Substitutions in a minibinder against an AsnC-type protein

The surface covered by the binder consisted of a helical stretch, a short loop and a beta strand near the C-terminal end of the target, an HTH asnC-type domain-containing protein from the Rhizobium/Agrobacterium group. It offered aromatic and other nonpolar side chains, several charged groups, and backbone available for hydrogen bonding. All structures and changes in binding described here were predicted by computation, and none was measured.

The target sequence was: MADLDRIDFRILTILQNDNQISNADLADTVGVSAPTCLRRVRRLREEGVITGDVCIVDPAKIGSNLMIIVEVELSEEDTTSMKEFERNAVAHRLVKQCYLVTGDTDYVLFVSTRDMGEYENFASEMFFSNKLVKKFKTLMVMTRLKNDTTFDVARYNPRS

The starting binder, 85 residues long, was: GPKVKIVLVVDSEKVSENPAILEVRVKAKDVPNHEDGGKVKILHPKYKKVYIIGLEVDGDDYYILSFLVDNSLIAKGSTTKVEVP

Below, residues numbered above 100 belong to the target and all others to the binder. At the start, the binder's third strand ran along the target's strand, with backbone hydrogen bonds from I53 to T138, L55 to F136 and V57 to K134. V31, V40, I52 and L55 gathered around F128. Y51 and L68 rested against M116, E56 formed a salt bridge with K135, and H34, in the binder's helix, touched S129. Each round altered the parent sequence, meaning the best design up to that point.

Round 1 swapped in P32S, Y51Q and G54V, and the binder ended up weaker in the prediction. Y51 had lain against M116 and E120, G54 in the same strand had grazed F136, and the loop residue P32 had no lasting contact. The variant could not be placed reliably on the target. Losing the aromatic ring or crowding the strand with valine might have been responsible, but the substitutions could not be judged separately. The parent was kept.

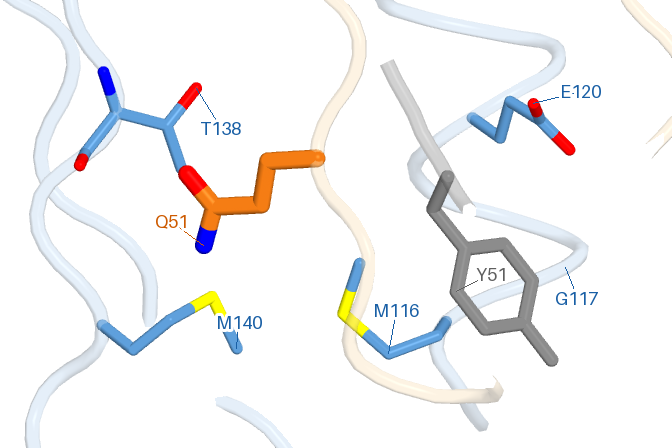
Y51Q laid onto the earlier design's pose near M116, G117 and E120, with the old side chain gray, the new one orange and target residues blue. The close-ups each come from a single predicted structure, whose polar contacts are dashed; the text follows the consensus of the predictions, so the two can differ.

Round 2 set P19E against the parent sequence, and predicted binding was far stronger. Neither residue at this position in the second strand stayed in contact with the target, yet the binder shifted its pose. H34 gained a hydrogen bond to the V133 backbone, Y51 reached G117 and I53 met Y119, while I53 lost its backbone pairing with T138. Proline lacks an amide hydrogen and suits strands poorly, so its removal may have let the binder settle differently. P19E was carried forward.

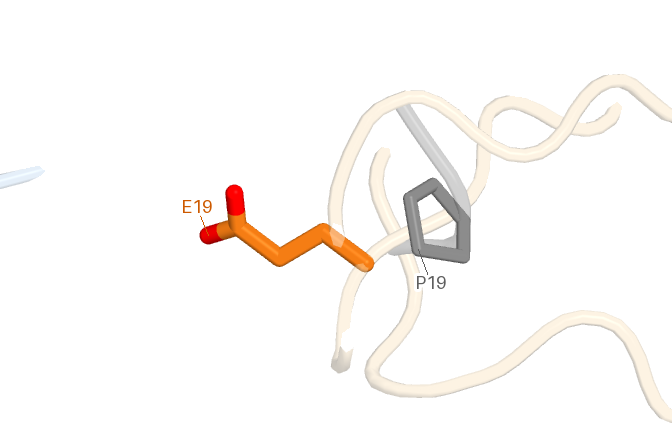
P19E, with the old binder laid onto the new pose and no target residue near enough to draw.

In round 3, the variant carrying E35Q, G37F and G38Q was predicted to bind far less strongly than the parent. All three helix positions had brushed F128, and E35 had also brushed S129. No dependable arrangement of the complex emerged. Glycines facing a target may leave little room for large replacements, although no single substitution could be blamed. All were discarded.

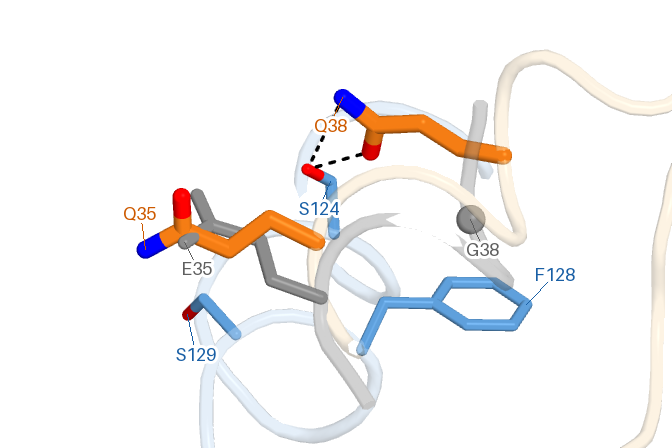
E35Q and G38Q beside target residues S124, F128 and S129.

When the binder took on E35N, Y51H and E56N in round 4, its modelled engagement was impaired. N35 made only light contacts, now including N130. H51 stayed against M116 and hydrogen-bonded to E120 but lost G117, and neutral N56 touched K135 without the salt bridge. Elsewhere, H34 lost its bond to V133, I52 its packing against E120 and I53 its contact with Y119. The new hydrogen bond apparently did not offset these losses, and the parent stayed.

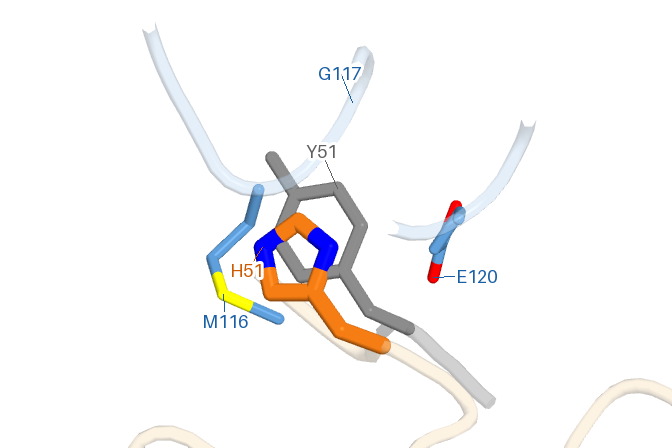
Y51H with target residues M116, G117 and E120.

Round 5 brought in N33E, G37A and S72N, and the binder came out stronger in the prediction. The loop positions 33 and 72 had no persistent target contact before or after. In the helix, A37 sat against F128, which glycine had only skimmed. Alanine adds a small nonpolar surface and favors helices, making it a plausible contributor, but it was never tested alone. All three substitutions entered the parent sequence.

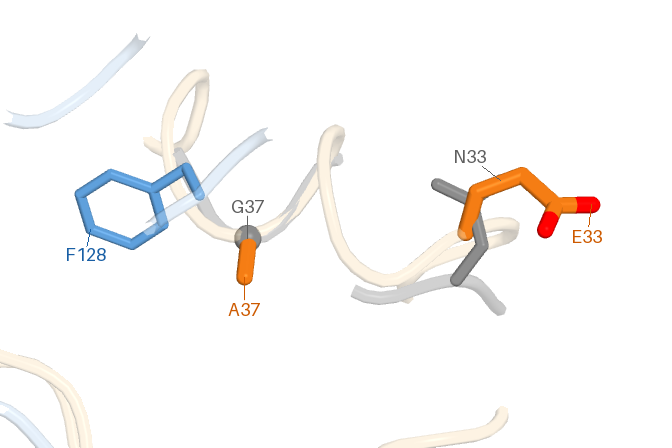
G37A and N33E, shown with target residue F128.

Round 6 compared G38N, Y51I and V57F with the parent, and computed binding was far weaker. G38 had been close to F128, Y51 had covered M116 and E120, and V57 had met K134 through both packing and backbone pairing. The variant's position on the target was uncertain, so disturbance at any of these sites could have mattered. It was dropped.

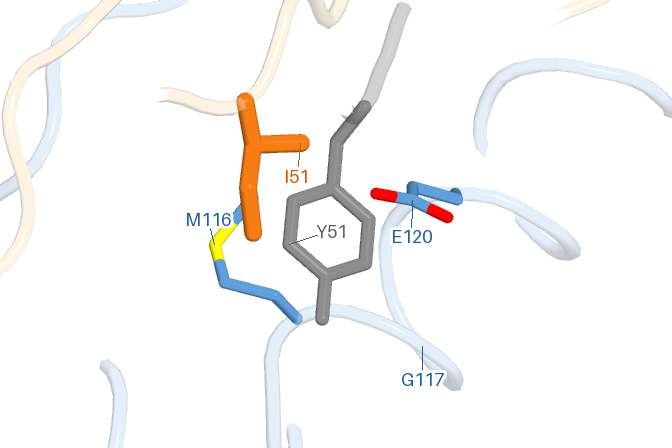
Y51I with target residues M116, G117 and E120.

The I74L variant of round 7 was expected to bind about as strongly as the parent. Neither side chain at this loop position maintained contact with the target, and exchanging one nonpolar isomer for another changed little chemically. I74 was retained.

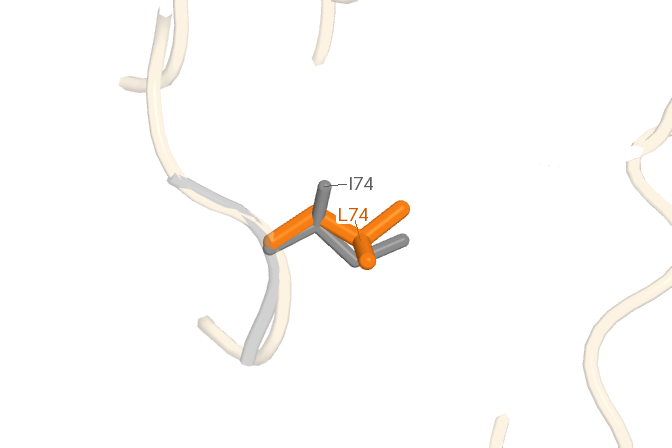
I74L, with no target residue close enough to be drawn.

With G38L in round 8, predicted engagement was severely impaired. Leucine pressed against S124 and F128, where glycine had made only a glancing contact with F128, but H34 lost its hydrogen bond to the F128 backbone. The added side chain may have kept the helix from seating properly. More packing did not mean a better design, and G38 stayed.

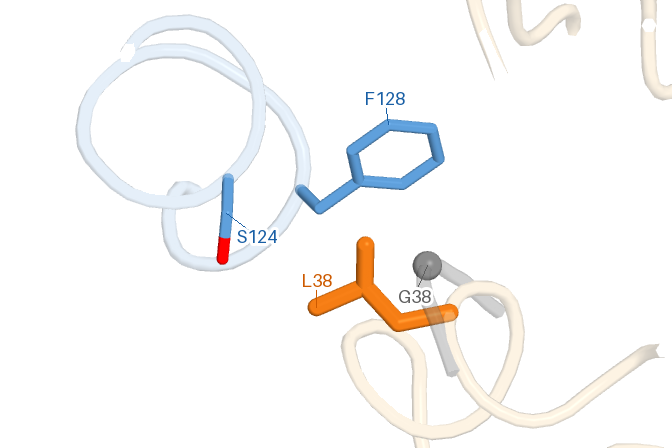
G38L beside target residues S124 and F128.

Swapping in H34E in round 9 left a far weaker predicted binder. Histidine had hydrogen-bonded to the backbone of F128 and V133 while lying against F128 and K131. Glutamate only grazed those residues and N130, and Y51 also lost its packing against E120. A histidine ring can donate hydrogen bonds to backbone carbonyls whereas a carboxylate cannot, which probably explained much of the loss. H34 was kept.

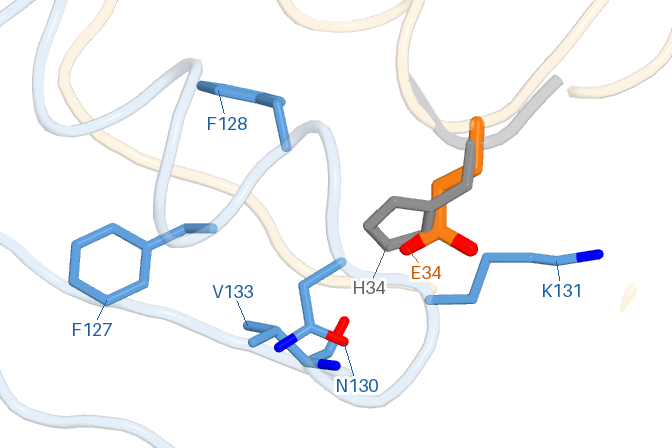
H34E among target residues F127, F128, N130, K131 and V133.

Round 10 weighed E35R against the parent, and the two were about equivalent in predicted binding. Arginine gave up glutamate's packing against F128 and S129 but preserved the backbone hydrogen bond to F128. That even a charge reversal was tolerated suggested that the main chain mattered more here than the side chain. The parent retained E35.

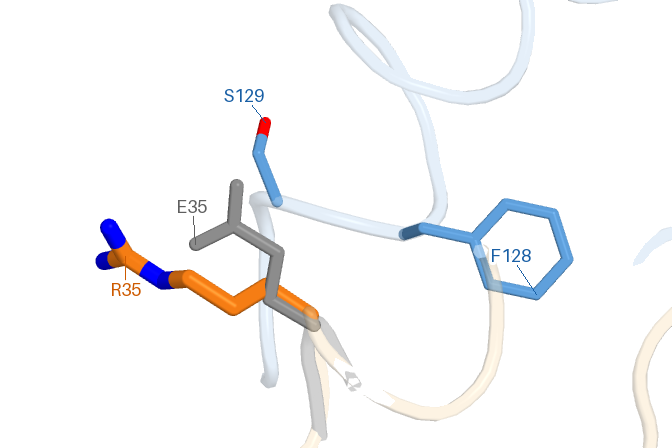
E35R beside target residues F128 and S129.

In round 11, the G38F variant was modelled as binding less strongly than the parent. The ring reached E120, S124 and F128, covering more of the target than glycine had. As with leucine, filling this space seemed to cost more than it returned. The penalty was milder despite the larger side chain, so size alone did not explain it. Glycine remained.

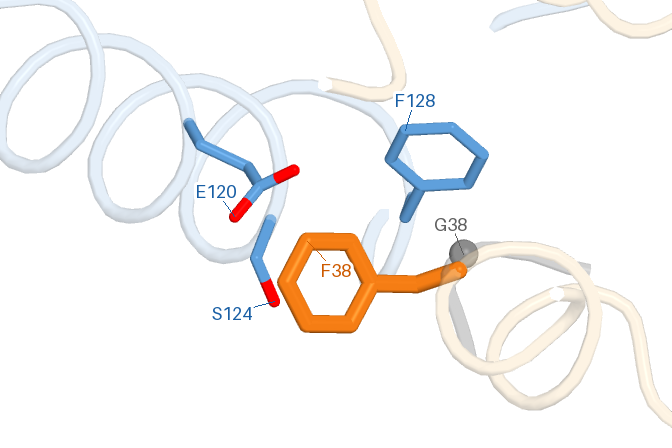
G38F with target residues E120, S124 and F128.

Once the binder took on Y51F, E56L and V57Y in round 12, its expected engagement was badly impaired. These substitutions removed the hydroxyl from the ring lying against M116 and E120, removed the negative charge beside K135, and enlarged the residue paired with K134. The complex could not be modelled with confidence, and the role of each change stayed unresolved. None was kept.

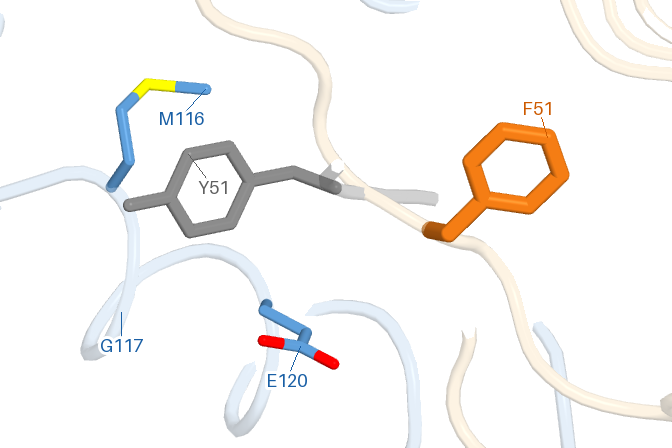
Y51F with target residues M116, G117 and E120.

Round 13 swapped in E56Y alone, and the binder ended up far weaker by prediction. Glutamate had lain against K135, and with tyrosine no trustworthy binding pose was found. A bulky neutral ring was presumably a poor substitute for an acidic side chain beside this lysine. E56 stayed.

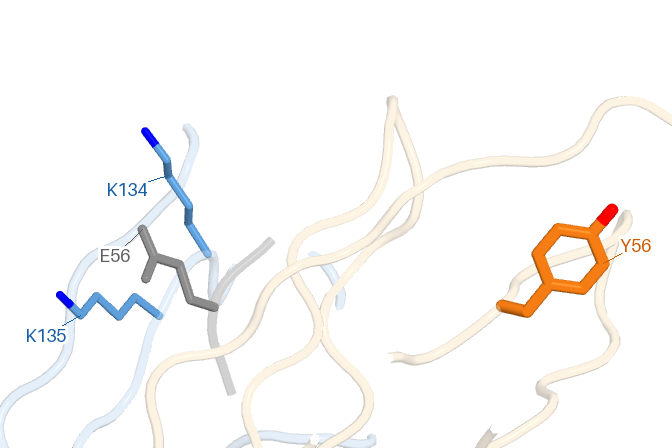
E56Y laid onto the earlier design's pose, beside target residues K134 and K135.

Round 14 matched E56D against the parent, and computed binding was about the same. Aspartate kept the contact with K135 and formed a salt bridge that glutamate had not shown in this parent, while V57 lost its backbone bond to K134. The gain and loss may have cancelled. Either acid appeared acceptable, and E56 was retained.

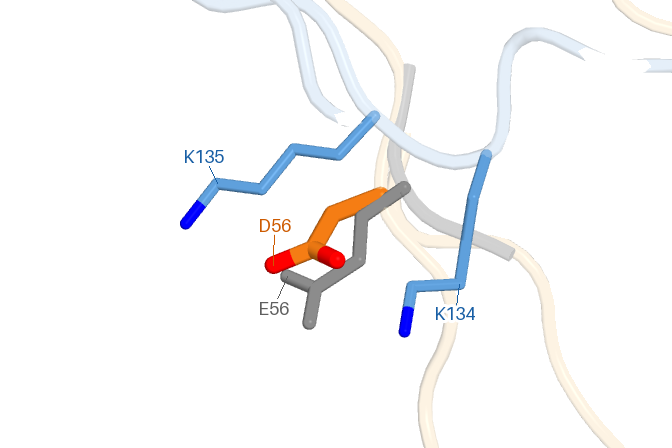
E56D beside target residues K134 and K135.

The Y51L variant of round 15 was predicted to bind far less strongly than the parent. Tyrosine had spanned M116 and E120, whereas the leucine variant had no well-defined placement. Here position 51 was changed alone, and nonpolar character was evidently insufficient. Tyrosine's broad ring, its hydroxyl or both may have been needed, and it was kept.

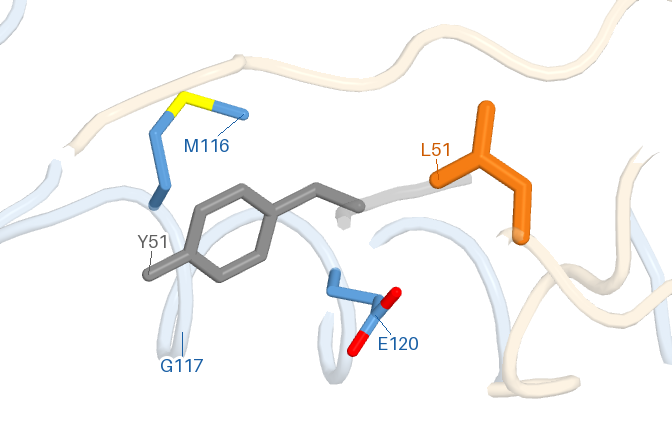
Y51L laid onto the earlier design's pose, near target residues M116, G117 and E120.

With H34Y in round 16, modelled engagement was greatly impaired. No reliable pose replaced the one in which histidine bonded to the backbone of F128 and V133. Tyrosine is aromatic and can donate a hydrogen bond, but its donor lies farther out. Taken with H34E, this suggested that the site required histidine's compact shape as well as its donor ability. H34 remained.

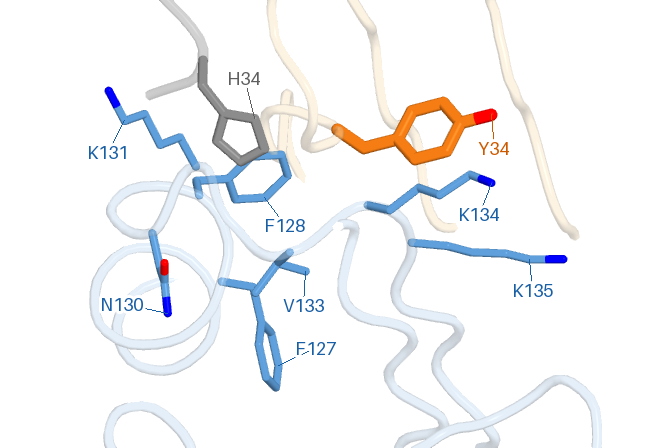
H34Y laid onto the earlier design's pose, near target residues F128, K131 and V133.

Round 17 swapped in K81E, and the binder ended up stronger in the prediction. This position in the fifth strand had no sustained target contact with either residue, so direct contacts did not explain the gain. A more negative binder might have suited the lysines of the target site, but that was only an inference. K81E was kept.

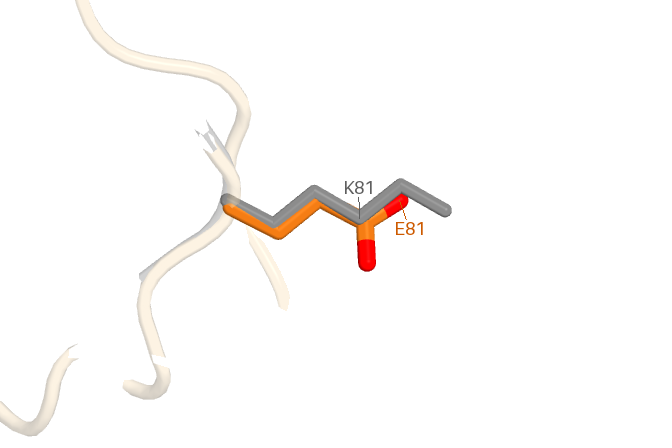
K81E, with no target residue close enough to be drawn.

The best design overall carried P19E, N33E, G37A, S72N and K81E. It was predicted to bind far more strongly than the starting design, with a confidently modelled interface.

Its sequence was: GPKVKIVLVVDSEKVSENEAILEVRVKAKDVPEHEDAGKVKILHPKYKKVYIIGLEVDGDDYYILSFLVDNNLIAKGSTTEVEVP

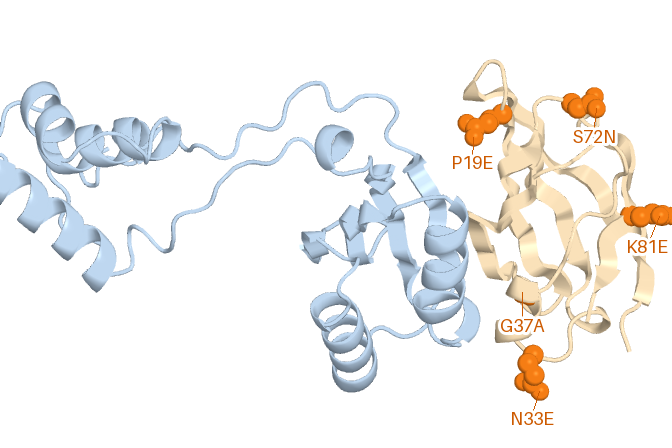
The whole final complex, with the target pale blue, the binder pale orange and side chains that differ from the start as orange spheres.

For this target, the predictions favored a binder strand running along the target's strand, with L55 and V57 pairing with the backbone of F136 and K134, and I53 contacting Y119 and T138. They favored nonpolar cover for F128 from A37, I52 and L55, tyrosine at 51 against M116 and E120 with L68 also on M116, and an acid at 56 beside K135. In the helix, they favored histidine at 34 for the backbone of F128 and V133 and glycine at 38, while position 35 accepted either charge with its backbone bond intact. Away from the interface, glutamate was preferred to proline at 19 and to lysine at 81. The changes they argued against were large side chains at 38, glutamate or tyrosine at 34, leucine at 51 and tyrosine at 56.